Scientist: A tyrosine stands out in this site on a bacterial DUF1643 domain-containing protein, with two helices of a 72-residue minibinder gathered around it.

The target is: MKPNNEQINLDIDSDNSGATFSKCRNHRYLLWRKWNTSLPNIMFIGLNPSTANEYVNDPTIIRCIKFSKNWGFGSLYMVNLFSIRTPHPSDLEKKTDIVGKKNDYWILKTSKKVSKSIACWGNYGSLNDRDLEVKKLIRNLFYLKLNKSGQPAHPLYLKSHIEPFPYK

The starting binder is: MPDPNETPEERRERLRQQIIDLFNRQSDEFFEYEVEKDGADPEEIRAGQAEFLEELLEDHDKDLERVIKMLQ

Co-folded model of the target and the binder:
């Protein structure tokens, strides 16, 4: 069977794309993209949001859509250990209110809508033991690749043939 | 500045080179972080970067301006 190599849409699909932010938009709690609702849903759990919003993808989202299509999923949800929007993960140590009040609510709610969750938050995921807190919320957790630290690697530049493995 | 007499093929190559330059700049920053801080395998990261760049250029050959906007 030939893999689905359809061109990845750089802009939001017209059917089902969106994101949920805090009122001031300093926190992004959830982002979703749907392209085939007859197929299962997948969740990725990153470190913190980058530039994607309800209208525009970033490179990470494009890459995650590609992986999800390769694995037979029809919709992607993106959540993060820390919902604060910042371009530099090193800034997380210097900021307050980095988790966001509704972040655990959205992670848990979304986890009930997906058949697989992919941890991909990198070494900074251990900040404030946040990785441990979120692992308690998620039952069917996987990773793509582990760093030397044992933390799950960021998905952006992993090869397209990679497959998820159970994360203990 | 683009040459006002630029052909469509010259424009395509200029946009592709802009994508390559933007992608490599972001990729080098990410590579340093992932290898130095996260201990990622440098050969695997570089292979994935090359694959993703090729996919961006091939999959979006008729919409290169949108790729540039995303990478900025």
């Amino acid at each position: 069977m030939k893999p689905n190599n359809e061109q990845i849409n750089l802009d939001i699909d017209s059917d089902n794309s969106g994101a949920t932010f805090s009122k001031c938009r300093n926190h992004r709690y959830l982002l979703w993209r749907k392209w085939n609702t007859s197929l299962p849903n997948i969740m990725f759990i990153g470190l913190n949001p980058s530039t994607a919003n309800e209208y525009v993808n970033d490179p990470t989202i494009i890459r995650c859509i590609k992986f999800s299509k390769n694995w037979g999923f029809g919709s992607l949800y993106m959540v993060n250990l820390f919902s604060i929007r910042t371009p530099h993960p090193s800034d997380l140590e210097k900021k307050t209110d980095i988790v966001g009040k509704k972040n655990d609510y959205w992670i848990l709610k979304t986890s009930k809508k997906v058949s697989k969750s992919i941890a991909c938050w990198g070494n900074y995921g251990s900040l404030n033991d946040r990785d441990l807190e979120v692992k308690k919320l998620i039952r069917n957790l996987f990773y793509l690749k582990l760093n030397k630290s044992g933390q799950p690697a960021h998905p952006l530049y992993l090869k397209s043939h990679i497959e998820p493995f159970p994360y203990k | 500045m683009p040459d006002p007499n630029e052909t469509p093929e010259e424009r395509r190559e200029r946009l592709r080179q802009q994508i390559i330059d933007l992608f490599n700049r972001q990729s080098d920053e990410f590579f340093e972080y992932e290898v130095e801080k996260d201990g990622a395998d440098p050969e695997e990261i570089r292979a994935g970067q090359a694959e993703f760049l090729e996919e961006l250029l091939e999959d979006h050959d008729k919409d290169l301006e949108r790729v540039i906007k995303m990478l900025q």

Colleague: That is target Tyr157. Every structure and binding outcome here comes from prediction, and none is measured.

Scientist: The starting binder is our incumbent, the design to beat. Is binding preserved with the replacements Phe30Tyr + Asp38Lys?

Colleague: No, predicted binding is reduced. Binder Phe30 originally rests against target His154, Leu156 and Tyr157, while binder Asp38 hydrogen-bonds to target Asn123 and Asn147. Lysine cannot accept hydrogen bonds as aspartate does, but this candidate cannot be placed reliably, and either replacement could be responsible.

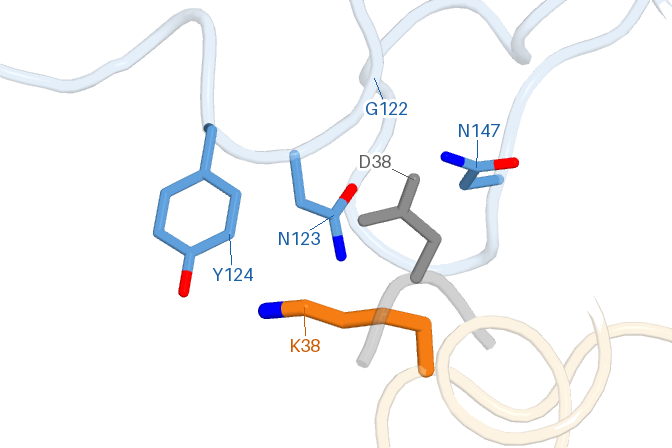
Asp38Lys, overlaid on the earlier pose near target Asn123 and Asn147, with the old side chain gray, the new one orange and target residues blue. Throughout, dashed lines are the polar contacts of just the one model drawn; the text goes by what most predictions agree on, which may be fewer bonds.

Scientist: Tell me if Asp38Arg compromises binding.

Colleague: Yes, modelled binding is compromised, and no dependable pose emerges. Target Asn123 and Asn147 probably suit a carboxylate, which accepts hydrogen bonds, better than a bulky, positive donor.

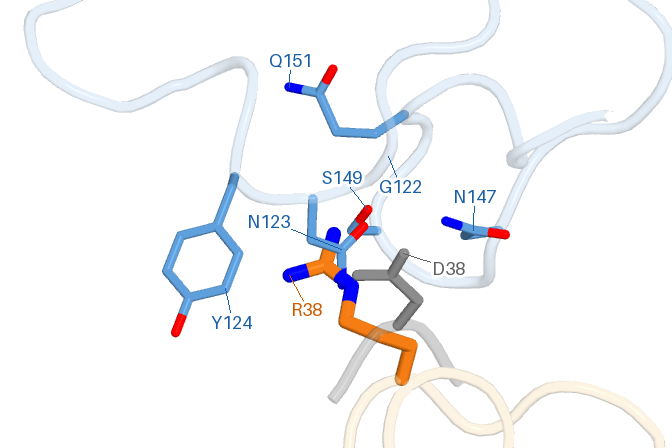
Asp38Arg, overlaid on the earlier pose near target Asn123, Asn147 and Gln151.

Scientist: What happens to binding if we go with His60Leu?

Colleague: It is predicted to get much weaker. Binder His60 hydrogen-bonds to the backbone of target Ile8 and lies against Ile8 and Leu10. Leucine's side chain cannot make that bond, which may explain why the docking becomes uncertain.

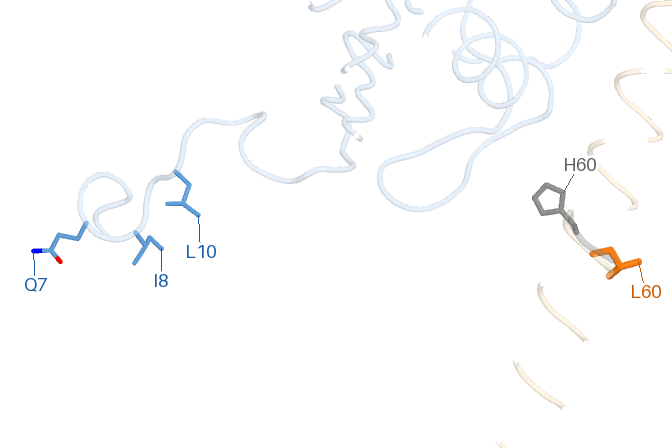
His60Leu beside target Gln7, Ile8 and Leu10.

Scientist: How does Gln49Pro affect the thermodynamic favourability of binding?

Colleague: Computed favourability goes down. Proline keeps glutamine's contact with target Tyr157 and adds Leu156, but other contacts shift: binder Phe23 leaves Tyr157, and binder Lys37 loses its backbone bond to target Asn123. Proline plausibly distorts the binder's second helix.

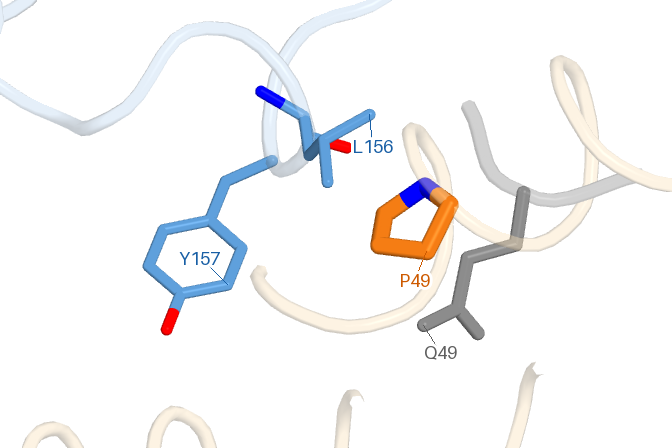
Gln49Pro beside target Leu156 and Tyr157.

Scientist: Does Asp38Glu reduce the binder's affinity?

Colleague: No, predicted affinity seems to increase, so this becomes the incumbent. Glutamate still hydrogen-bonds to target Asn147 and the Asn123 backbone, and now touches Gly122. Its extra methylene may let the same charge settle more comfortably.

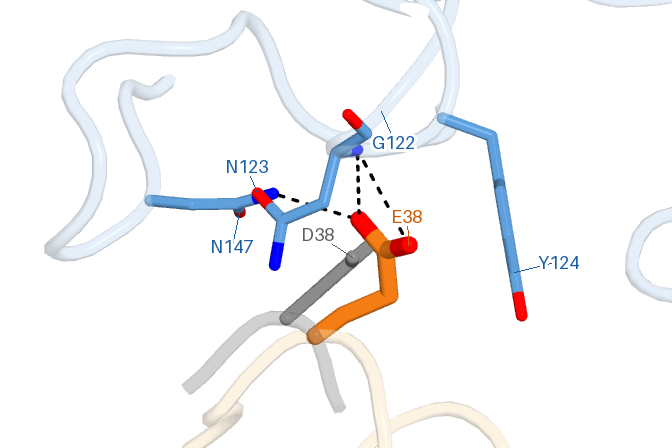
Asp38Glu among target Gly122, Asn123 and Asn147.

Scientist: Is binding preserved in the Ser27Lys + Glu38Lys candidate?

Colleague: No, it is greatly reduced in the prediction, with no trustworthy pose. Binder Ser27 only grazes target Tyr157, whereas Glu38 supplies those hydrogen bonds. I suspect the charge reversal, though the pair doesn't isolate it.

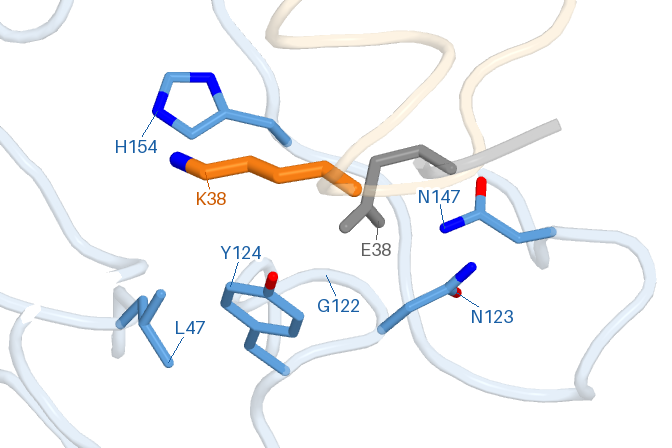
Glu38Lys near target Asn123, Asn147 and His154.

Scientist: Tell me whether Met70Gln compromises binding.

Colleague: Yes, computed binding suffers. Met70, in the binder's third helix, lies across target Asn57, Asp58, Pro59 and Ile62. Glutamine gains a hydrogen bond to Asn57 but gives up Asp58 and Pro59. Binder Glu55 also loses a salt bridge to target Lys66, so the cost may not be local.

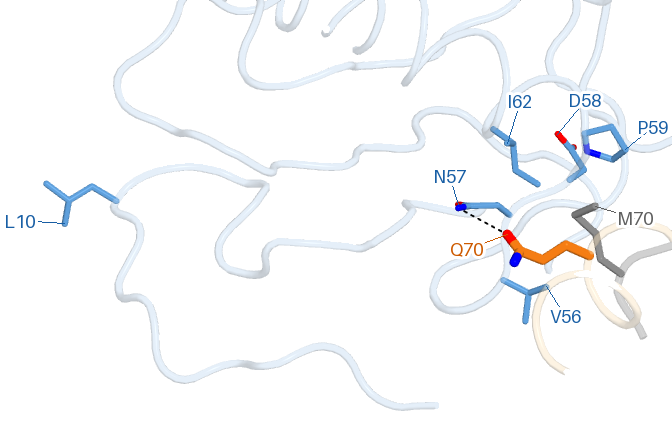
Met70Gln beside target Asn57, Asp58, Pro59 and Ile62.

Scientist: What happens if we go with Phe23Tyr + Tyr33Ala?

Colleague: Predicted binding gets weaker. Either ring at binder position 23 touches target Tyr157, but alanine at 33 gives up tyrosine's packing against target Pro89 and Tyr124. The missing ring is a plausible cause, although the salt bridge from binder Glu55 to target Lys66 disappears too.

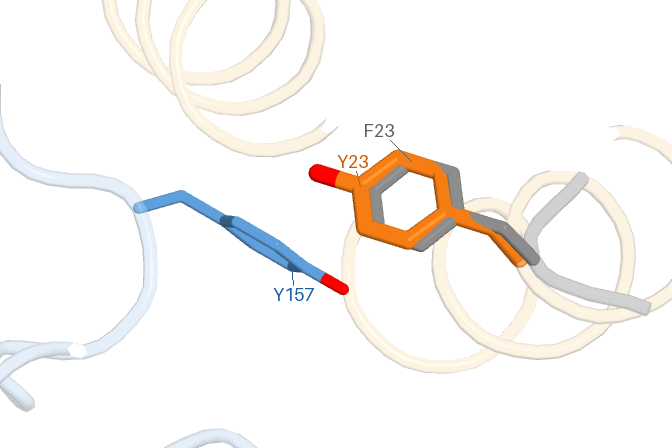
Phe23Tyr beside target Tyr157.

Scientist: How is the favourability of binding affected by Phe30Met?

Colleague: It goes up in the prediction, and Met30 joins Glu38 in the incumbent. Phenylalanine touches target His154, Leu156 and Tyr157, while methionine keeps only Tyr157. Other contacts vanish as well, so the contacts don't explain the gain.

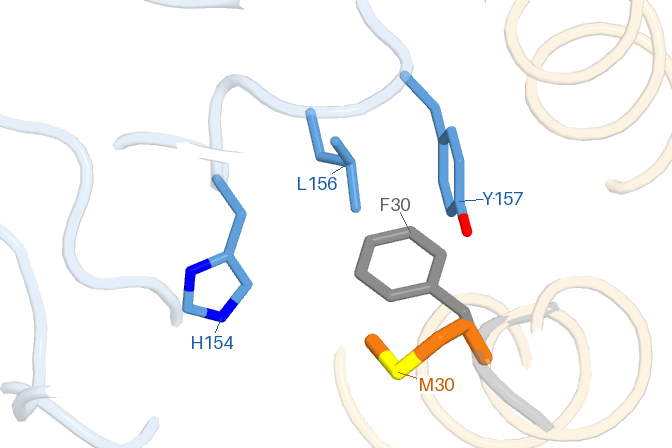
Phe30Met beside target His154, Leu156 and Tyr157.

Scientist: Does Lys37Glu + Ile45Leu reduce affinity?

Colleague: Yes, modelled affinity seems to decrease. Binder residue 37 keeps its backbone bond to target Asn123, and residue 45 still meets target Tyr157. Binder Met30 loses that tyrosine while binder Phe52 regains it, so repacking could matter, as could the reversed charge.

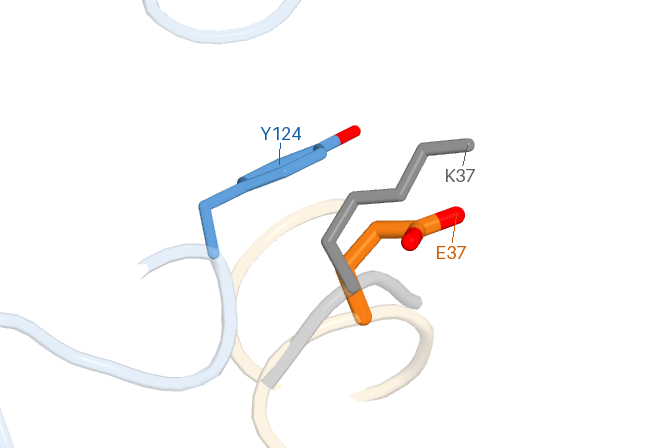
Lys37Glu near target Tyr124.

Scientist: Is binding preserved with Ala47Asp + Gln49Lys?

Colleague: No, it's predicted to fall. Where alanine makes no lasting contact, binder Asp47 forms a salt bridge with target Lys159, and binder Lys49 touches target Tyr157 as glutamine does. These contacts offer no clear reason for the decline.

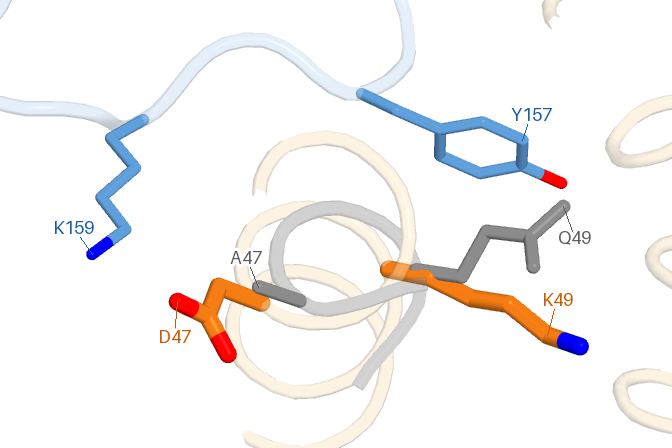
Ala47Asp + Gln49Lys beside target Tyr157 and Lys159.

Scientist: Tell me if Tyr33Met + Gly39Asp compromises binding.

Colleague: Yes, severely, according to the prediction. Binder Met33 loses the ring's contacts with target Pro89 and Tyr124. Asp39, in a binder loop, gains a hydrogen bond to target Asn123 and fuller contact with Lys148. Losing the ring or glycine's backbone freedom may outweigh those gains.

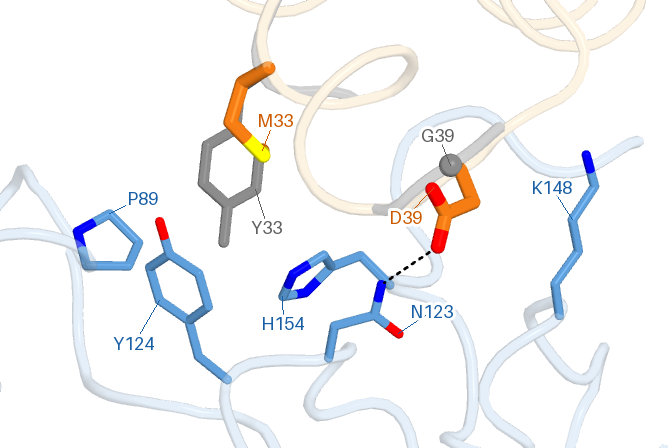
Tyr33Met + Gly39Asp near target Pro89, Asn123, Tyr124 and Lys148.

Scientist: What happens to binding with Glu44Lys + Glu55Leu?

Colleague: It is expected to get far weaker. Binder Glu44 pairs with target Lys145, and binder Glu55 with target Arg63. Both salt bridges go, although the leucine still touches target Lys66. This positive surface apparently favors acidic partners, but I can't apportion the loss.

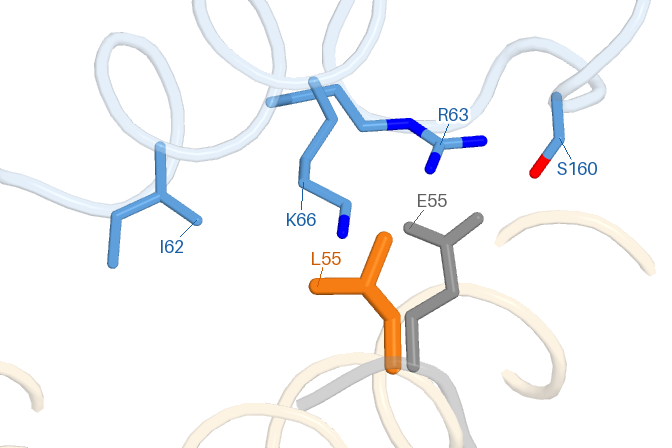
Glu55Leu beside target Arg63 and Lys66.

Scientist: How does Met70Gln affect thermodynamic favourability now that the incumbent carries Met30?

Colleague: Computed favourability is essentially unaffected, and the incumbent stays. Glutamine again trades contact with target Asp58 and Pro59 for a hydrogen bond to Asn57. This time the bridge from binder Glu55 to target Lys66 is already absent, which might explain the different outcome.

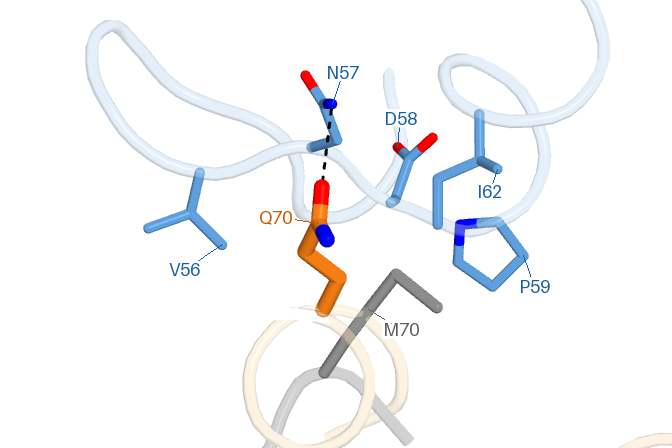
Met70Gln near target Val56, Asn57 and Ile62.

Scientist: Does Tyr33Phe + Met70Ala reduce affinity for the target?

Colleague: No, predicted affinity seems to rise, and both replacements enter the incumbent. Binder Phe33 leaves target Pro89 and Tyr124 and merely brushes His154, while binder Ala70 retains only target Asp58. These sparser contacts don't account for the improvement, and neither replacement can take sole credit.

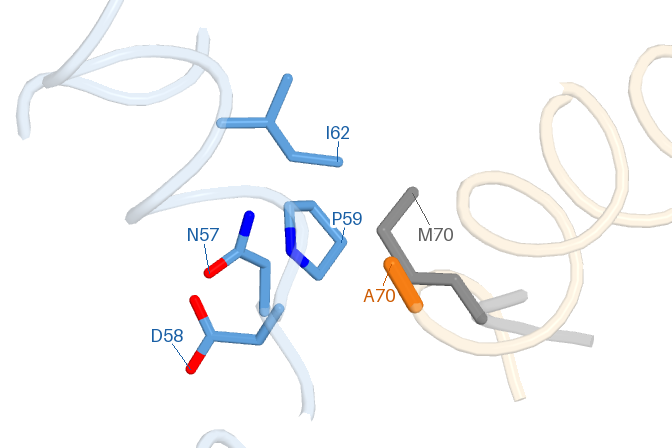
Met70Ala beside target Asn57, Asp58, Pro59 and Ile62.

Scientist: Is binding preserved in the Phe33Leu + Glu55Pro candidate?

Colleague: No, modelled binding drops sharply, and the pose is unresolved. Binder Phe33 has little contact to lose, but binder Glu55 pairs with target Arg63 and touches Lys66. Proline removes that charge and may disrupt the helix, making it the likelier cause.

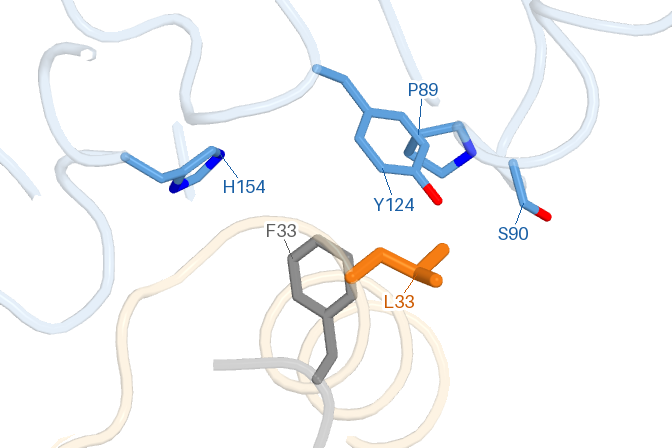
Phe33Leu near target Pro89, Tyr124 and His154.

Scientist: Tell me whether Glu38Asp + Asp59Gly compromises binding.

Colleague: Yes, the predicted loss is large. The shorter binder Asp38 still bonds to target Asn123 but loses Asn147 and His154. Binder Gly59 forfeits a salt bridge with target Lys66 and may loosen its helix. Both could contribute.

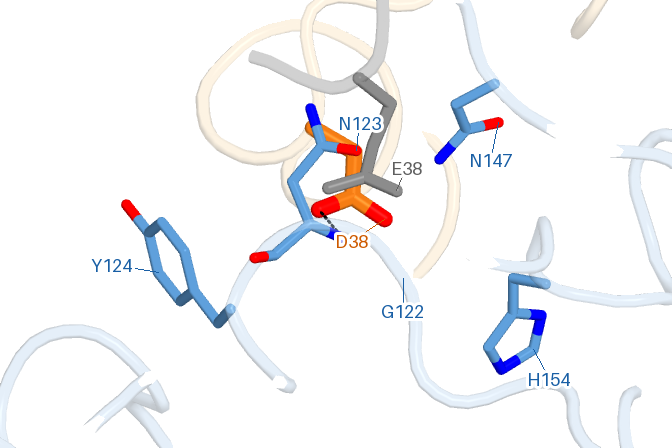
Glu38Asp among target Asn123, Asn147 and His154.

Scientist: What happens if we go with Gly48Tyr?

Colleague: Computed binding gets much weaker, with no convincing placement. Binder Gly48 just skims target Arg63 and Tyr157, so there is probably too little room for a large ring.

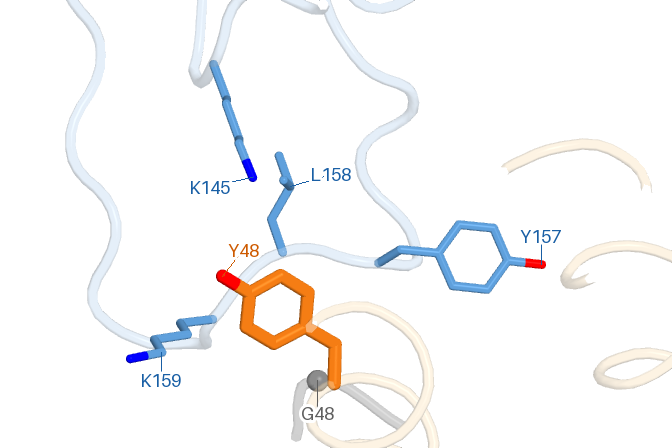
Gly48Tyr near target Lys145, Tyr157, Leu158 and Lys159.

Scientist: Which design comes out best overall?

Colleague: The one carrying Phe30Met + Tyr33Phe + Asp38Glu + Met70Ala. It is predicted to bind far better than the start, with a confidently modelled interface.

Its sequence is: MPDPNETPEERRERLRQQIIDLFNRQSDEMFEFEVEKEGADPEEIRAGQAEFLEELLEDHDKDLERVIKALQ

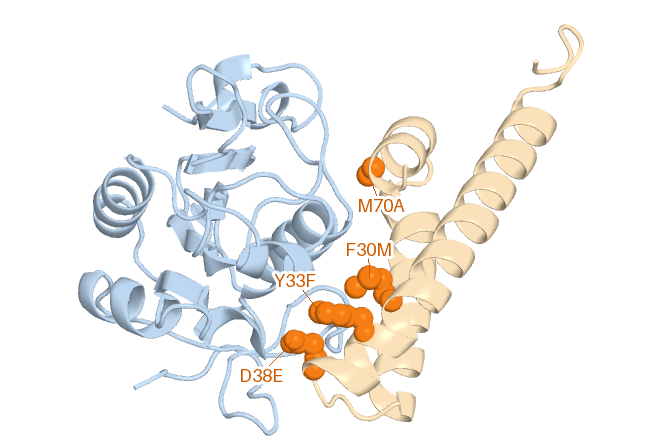
The final complex, with the target pale blue, the binder pale orange and side chains that differ from the start as orange spheres.

Scientist: So what does this target want from a binder?

Colleague: The predictions favor glutamate at binder position 38, reaching target Asn123 and Asn147, and methionine over phenylalanine at 30. Binder Met30, Glu34, Ile45 and Gln49 surround target Tyr157, while binder Phe52 spans that ring and the patch around target Pro59, Ile62 and Leu156. Acids suit the basic surface: binder Glu51 and Glu55 pair with target Arg63, and binder Asp59 with target Lys66.

On the binder, an aromatic ring at 33 looks preferable and alanine at 70 is tolerated, though both inferences rest on paired replacements. Histidine beats leucine at 60 in the starting design, even though it has no steady contact in the final one. The predictions argue against positive charge at 38, bulk at 48, proline in the second helix, and stripping that helix of its acids.